Student: The target is a UBA TS-N domain-containing protein from Eimeriorina, possibly just one domain of it: MPEEEETTEEGLAARLKKMSGKEKVAYWCNQLLKKYKREQKDSLRVCFTTIRTYCLNAKEHPLEEKYLKIRKENNAFKTRVLPFEGALSLLEVCGFKDNGGEFLIIEGQPDGFVLGQALKFIDVILQQL

The starting antibody Fv, numbered sequentially along each chain, is: VH: QVQLVQSGAEVKKPGASVKVSCKASGYTFTSYRIHWVRQAPGQGLEWMGWINTNIGNTNYAQKFQGRVTMTRDTSISTAYMELSRLRSDDTAVYYCARATFILGKLTTIYFEYWGQGTLVTVSS VL: DIQMTQSPSSLSASVGDRVTITCRASQSIENDLNWYQQKPGKAPKLLIYAASKLQSGVPSRFSGSGSGTDFTLTISSLQPEDFATYYCQQDGTPEFTFGQGTKVEIK

Folding the sequences together gives this model.
């Protein structure tokens, strides 16, 4: 990886645009760890576990619409995932995009490789949380 | 220094179970997954699964789902792999291995440290 | 799920030869490919991780290259202690898989 990027928003956006899906997954997983591991370890574990479930379901059931969307008003999503800055970005990299409606939705074919990378990195993280 | 020491060789009859131990030292046991890999005589390496040594959850290769159980005892830094309903083609050397990754640089997962292997022979 | 195919299955070479072993993944794994050396009666030993990164303590005559589906392990000048079987292993999916191995014999 290149040296650590400075905190400018312009520099971050440019760097993210150049990253592969795998690199974006690693980046957002690392950001969540850096910000929340020390003071919210148990809640962060629940967040990653919840994201893991979304990614696993989408990867294993790519033709079943119910597994390709997340209801934004779902209580578990709102309480486990939304409080963590970067969690939505991780889901977006995994394909769950906000289309302005009720759901974060993977449109079209899920990216099995990116979903697999998310599962790989989250399982490593859950070993350490 | 990191070390994984496995239990001794076993001879089993078809239909029995075997439980292999892997004692870890030289690192924080609960910080790294333990993987199990086997190798039949004259054959290649076959991944069997891993255990999260902190909370105990597992992920098994589909081939072994329903026959393999991986556990650990954190008080003695030891992982276990149990294979049930043994068949002659389960004869193999069984290895434990510690997976390594670099915190903050999530890249590849690789097996940096291995136990010495445990020969399990299944014969009548 | 992801199949790893090594070539050749075995080879014989002389001390000093350049040896090349290839590994092909059935689908892209980017650079999630590791190489191991195994001598008879011993556990495997990590040589290369992330396709091209040399593990600490491994002689510089070993190198790895490739990405996507095609990967290569090269021994630039074969030594007598390099008699062994070599395995590739992918970590690009949740179920890890190994290649079937390449046995290197020294003439």
């Amino acid at each position: 990886m290149p040296e650590e990027e400075e905190t400018t928003e312009e520099g971050l956006a440019a760097r993210l645009k150049k990253m592969s899906g795998k690199e974006k997954v690693a980046y957002w997983c690392n950001q969540l760890l850096k910000k929340y591991k020390r003071e919210q370890k148990d809640s962060l574990r629940v967040c990653f576990t919840t994201i893991r479930t979304y990614c696993l379901n989408a990867k294993e059931h790519p033709l079943e619409e119910k597994y390709l969307k997340i209801r934004k008003e779902n209580n578990a999503f709102k309480t486990r995932v939304l409080p963590f800055e970067g969690a939505l970005s991780l889901l977006e990299v995994c394909g769950f995009k906000d289309n302005g409606g009720e759901f974060l939705i993977i449109e079209g074919q899920p990216d099995g490789f990116v979903l697999g990378q998310a599962l790989k990195f989250i399982d490593v993280i859950l070993q350490q949380l | 220094q990191v070390q994984l020491v496995q239990s001794g060789a076993e001879v089993k009859k078809p239909g029995a179970s075997v439980k292999v131990s892997c004692k870890a030292s030289g690192y924080t046991f609960t910080s790294y997954r333990i993987h199990w890999v086997r190798q039949a005589p004259g054959q290649g390496l076959e991944w069997m699964g891993w255990i999260n040594t902190n909370i105990g959850n597992t992920n098994y290769a589909q081939k072994f789902q329903g026959r393999v159980t991986m556990t650990r005892d954190t008080s003695i830094s030891t992982a276990y792999m149990e294979l049930s309903r043994l068949r002659s083609d389960d004869t193999a050397v069984y290895y434990c291995a510690r997976a390594t990754f670099i915190l903050g640089k999530l890249t590849t997962i690789y097996f940096e440290y291995w136990g010495q292997g445990t020969l399990v022979t299944v014969s009548s | 799920d992801i199949q790893m195919t090594q070539s050749p299955s075995s080879l014989s070479a002389s001390v000093g030869d350049r040896v090349t072993i290839t590994c092909r993944a059935s689908q892209s794994i980017e650079n999630d490919l590791n190489w191991y050396q195994q001598k008879p009666g011993k556990a495997p030993k990590l040589l290369i991780y992330a396709a091209s990164k040399l593990q600490s303590g491994v002689p510089s005559r070993f190198s790895g290259s490739g990405s996507g589906t095609d990967f290569t392990l090269t021994i630039s000048s074969l030594q007598p202690e390099d008699f062994a079987t070599y395995y590739c292993q992918q970590d690009g999916t949740p179920e890890f898989t190994f290649g079937q191995g390449t046995k290197v014999e020294i003439k």

All structures here are models, so every effect on binding is a prediction rather than a measurement.

What does L:Ile29Leu + L:Asp91Ser do?

Tutor: Predicted binding is sharply reduced. In the light chain, L:Ile29 only grazes the target's Phe113, while L:Asp91 in CDR-L3 holds the target's Lys120 by a salt bridge and a backbone hydrogen bond. The mutant cannot be placed reliably. Serine's lack of charge is a plausible cause, but the two mutations aren't separated. The starting design stays as the template.

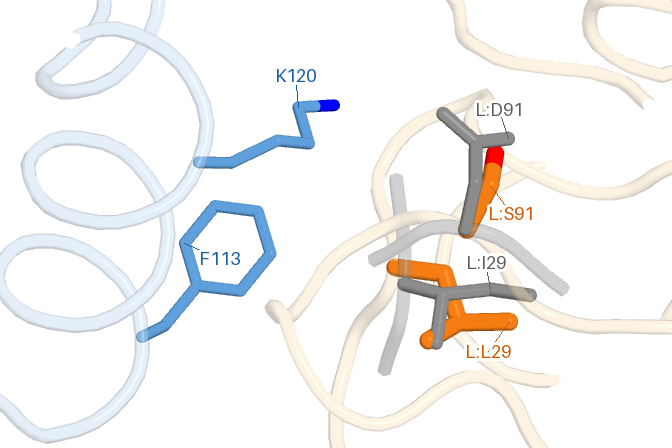
L:Ile29Leu + L:Asp91Ser with target Phe113 and Lys120; in close-ups, old side chains are gray, new ones orange and target residues blue. Only one of the repeated predictions is pictured each time, with dashes for its possible hydrogen bonds; the text counts only contacts that most of the models share.

Student: And H:Ile51Gln + L:Asp91Gln?

Tutor: This pair underperforms badly in silico. H:Ile51, in the heavy chain's CDR-H2, makes little contact beyond brushing target Gln127. Glutamine at L:91 cannot form the salt bridge to Lys120, which may matter, though there is no dependable binding model to inspect.

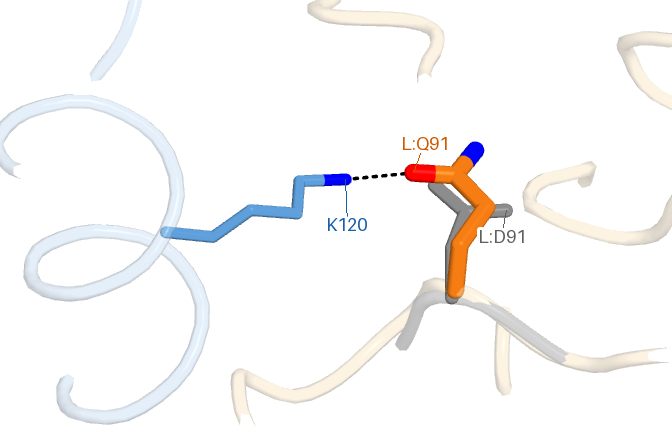
L:Asp91Gln with target Lys120.

Student: What about H:Arg33Phe + H:Asn52His + H:Thr107Ala?

Tutor: Expect a much weaker binder. H:Phe33 lies against target Asp123 and Gln127 but lacks the arginine's backbone hydrogen bond to Gln127. H:His52 hydrogen-bonds to Gln127 instead of the Leu126 backbone, and H:Thr53 loses its backbone bond to Gln127. H:Ala107 keeps the backbone bond to Lys120 and adds contact with Phe121. Despite new contacts, including some from the light chain, disturbing the network around Gln127 may be costly.

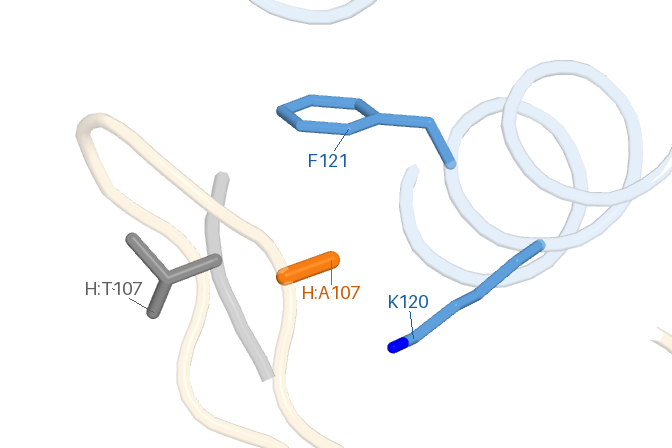
H:Thr107Ala with target Lys120 and Phe121.

Student: How does H:Leu103Asn + H:Thr108Ala fare?

Tutor: Predicted binding is essentially unchanged. In CDR-H3, H:Leu103 skims target Leu33 and Gln128, whereas asparagine hydrogen-bonds to Asn30 and rests on Phe121. H:108 stays at the fringe of Lys120 either way. The new contacts bring no evident gain, and the template stands.

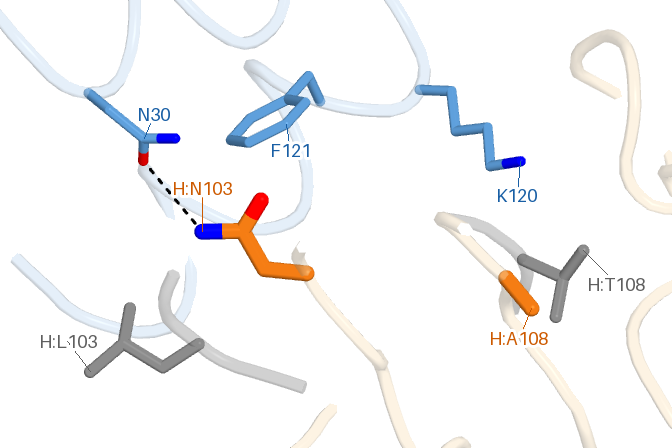
H:Leu103Asn + H:Thr108Ala with target Asn30, Lys120 and Phe121, the old binder overlaid on the new pose.

Student: What happens with L:Asp91Asn alone?

Tutor: Predicted binding drops steeply. Asparagine is nearly the same shape and keeps the backbone bond to Lys120, but an ordinary hydrogen bond replaces the salt bridge. With nothing else mutated, this suggests the negative charge itself matters.

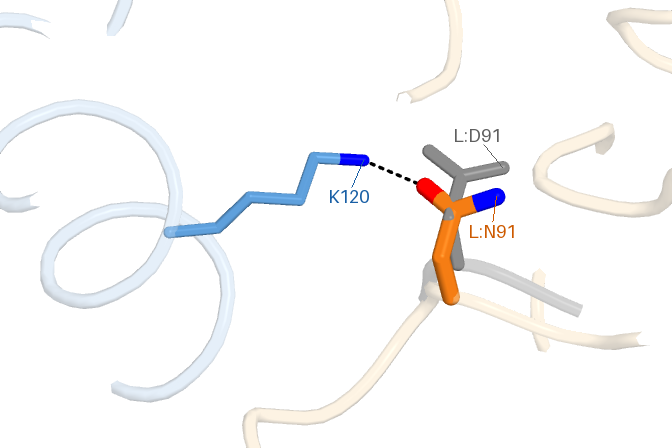
L:Asp91Asn with target Lys120.

Student: And H:Phe101Ile + H:Leu106Tyr + L:Asp91Trp?

Tutor: It underperforms by a wide margin in silico. Before, H:Phe101 sits against target Val124 and H:Leu106 grazes Ala26; afterward, no trustworthy pose emerges. Losing the L:91 charge could suffice, so the heavy-chain mutations can't be judged.

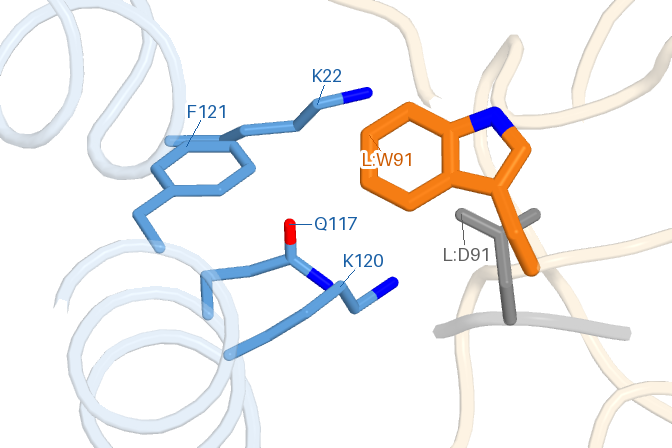
L:Asp91Trp with target Lys22, Gln117, Lys120 and Phe121.

Student: What does H:Leu106Val give?

Tutor: An expected stronger binder. Where leucine only brushes Ala26, valine settles against target Lys22. The shorter, branched side chain may fit this helix surface more closely. This becomes the template.

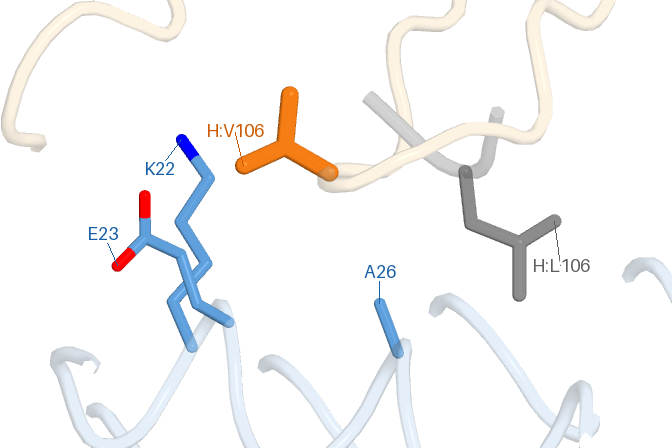
H:Leu106Val with target Lys22, Glu23 and Ala26, the old binder overlaid on the new pose.

Student: How about L:Glu30Ile?

Tutor: Predicted binding is greatly reduced. L:Glu30, in CDR-L1, leans on target Phe113, and with isoleucine the binder's placement becomes uncertain. That contact alone doesn't explain the result; perhaps an acidic residue is favored near Lys22.

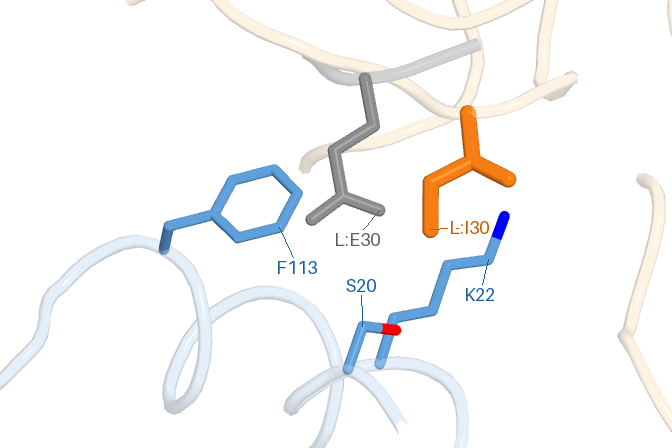
L:Glu30Ile with target Ser20, Lys22 and Phe113.

Student: What comes of H:Thr107Leu + L:Glu95Trp?

Tutor: It outperforms the template in silico. H:Leu107 keeps threonine's backbone bond to Lys120 and its packing on Lys120 and Phe121, and also reaches Val124. L:Glu95 has no stable contact, whereas tryptophan lies against target Leu56 and Lys59. Meanwhile, H:Leu103 and H:Ile109 let go of Val124, and H:Gly104 loses a backbone bond to Asn30. Covering more nonpolar surface probably helps, though neither mutation can be credited alone. Both carry forward.

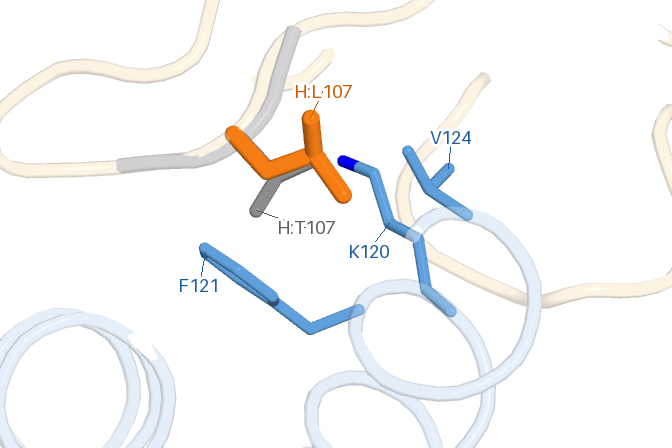
H:Thr107Leu with target Lys120, Phe121 and Val124.

Student: And H:Tyr32His + L:Asn31Asp + L:Gly92Ala?

Tutor: Predicted binding is improved. L:Asp31 turns a hydrogen bond with Lys22 into a salt bridge, although L:Glu30 loses the one it makes to that lysine in the current template. L:Ala92 preserves the backbone bond to target Gln117, and H:32 remains peripheral, near Gln127. L:Pro94 loses contact with Gly116, and L:Trp95 with Lys59. The new charge pairing may help, but the source of the gain is unresolved. All three join the template.

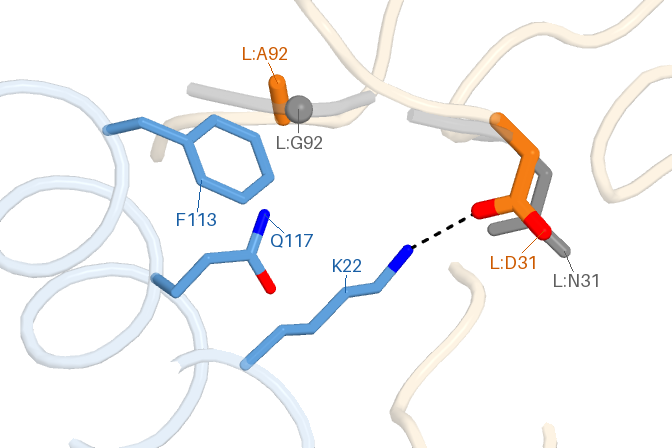
L:Asn31Asp + L:Gly92Ala with target Lys22, Phe113 and Gln117.

Student: What about H:Arg33Met + L:Asp91Glu?

Tutor: It performs on a par with the template in silico and isn't adopted. H:Met33 retains the backbone bond to Gln127 and adds packing on Asp123, Val124 and Gln127. L:Glu91 keeps both the salt bridge and the backbone bond to Lys120, consistent with charge mattering more than exact length.

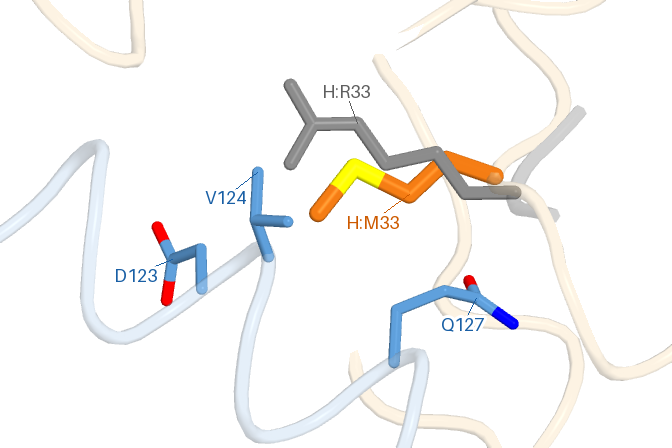
H:Arg33Met with target Asp123, Val124 and Gln127.

Student: And H:Arg33Met by itself?

Tutor: Predicted binding is again about the same, so arginine stays. Methionine keeps the backbone bond and rests on Asp123 and Gln127, while H:Ser31 gains a backbone bond to Gln128. Arginine's charge appears dispensable, and comparison with the previous step suggests L:Asp91Glu is roughly neutral too.

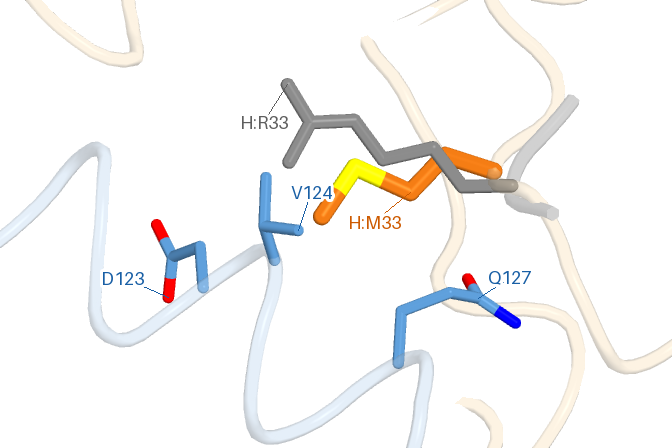
H:Arg33Met alone, with target Asp123, Val124 and Gln127.

Student: How does L:Glu30Tyr + L:Asp32Trp + L:Trp95Leu do?

Tutor: It is expected to be a far weaker binder. L:Tyr30 still meets Phe113 and adds Gly112. L:Trp32 spreads over Phe113, Gly116, Gln117 and Lys120, but forfeits aspartate's salt bridges to Lys22 and Lys120 and its hydrogen bond to Gln117. L:Leu95 loses tryptophan's hold on Leu56 and Leu119. The pose shifts, trading heavy-chain contacts around Asp123, Leu126 and Gln127 for new ones. Aromatic packing seems a poor substitute for the charge pairs, though the blame may be shared.

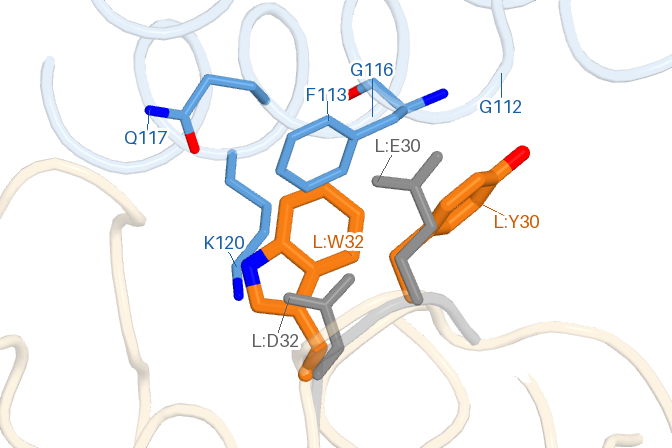
L:Glu30Tyr + L:Asp32Trp with target Gly112, Phe113, Gly116, Gln117 and Lys120, the old binder overlaid on the new pose.

Student: And H:Asn52Arg + H:Leu107Ile?

Tutor: Predicted binding falls heavily. In the template, H:Asn52 hydrogen-bonds to the Leu126 backbone and H:Leu107 covers Lys120, Phe121 and Val124. The mutant yields no credible complex. Arginine may be too long, or isoleucine may branch awkwardly; this step cannot tell which.

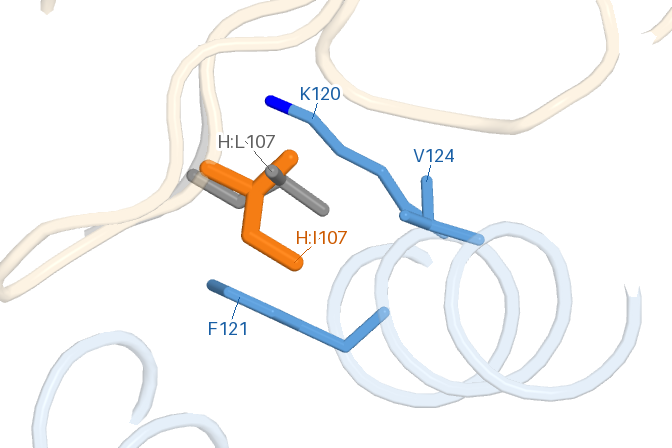
H:Leu107Ile with target Lys120, Phe121 and Val124.

Student: Which design is best overall?

Tutor: The template carrying H:Tyr32His + H:Leu106Val + H:Thr107Leu + L:Asn31Asp + L:Gly92Ala + L:Glu95Trp. Its interface is modeled confidently, and it is expected to bind much more strongly than the starting design: VH: QVQLVQSGAEVKKPGASVKVSCKASGYTFTSHRIHWVRQAPGQGLEWMGWINTNIGNTNYAQKFQGRVTMTRDTSISTAYMELSRLRSDDTAVYYCARATFILGKVLTIYFEYWGQGTLVTVSS VL: DIQMTQSPSSLSASVGDRVTITCRASQSIEDDLNWYQQKPGKAPKLLIYAASKLQSGVPSRFSGSGSGTDFTLTISSLQPEDFATYYCQQDATPWFTFGQGTKVEIK

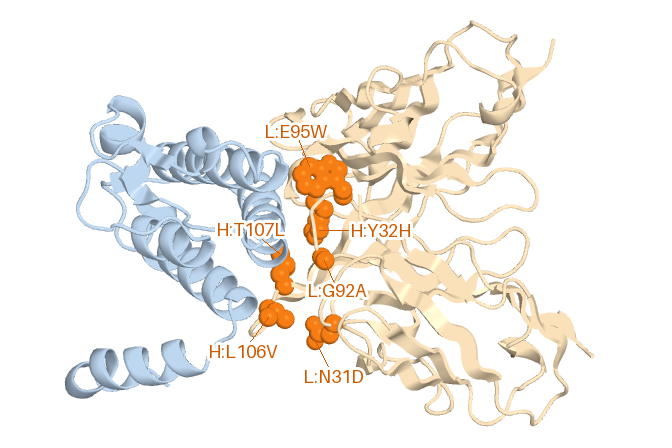
The final complex, target pale blue and binder pale orange, with side chains that differ from the start as orange spheres.

Student: So what does this target want from a binder?

Tutor: The predictions favor acidic residues facing its Lys22 and Lys120. The clearest case is L:91, where aspartate or glutamate serves, supported by L:Asp31 and L:Asp32, with L:Glu30 nearby on Phe113.

They also favor nonpolar packing: a compact valine at H:106 against Lys22 and Glu23 and, on evidence from a paired step, leucine at H:107 over Phe121 and Val124 with tryptophan at L:95 on Leu56 and Leu119. At the target's C-terminal end, the best design keeps hydrogen bonds from H:Thr30, H:Arg33, H:Asn52, H:Thr53 and H:Asn54, centered on Gln127, though methionine is tolerated at H:33.

Avoid neutralizing L:91 or putting isoleucine at L:30. Be wary of aromatics at L:30 and L:32 and of larger residues at H:52, which appear only in combinations predicted to bind much more weakly.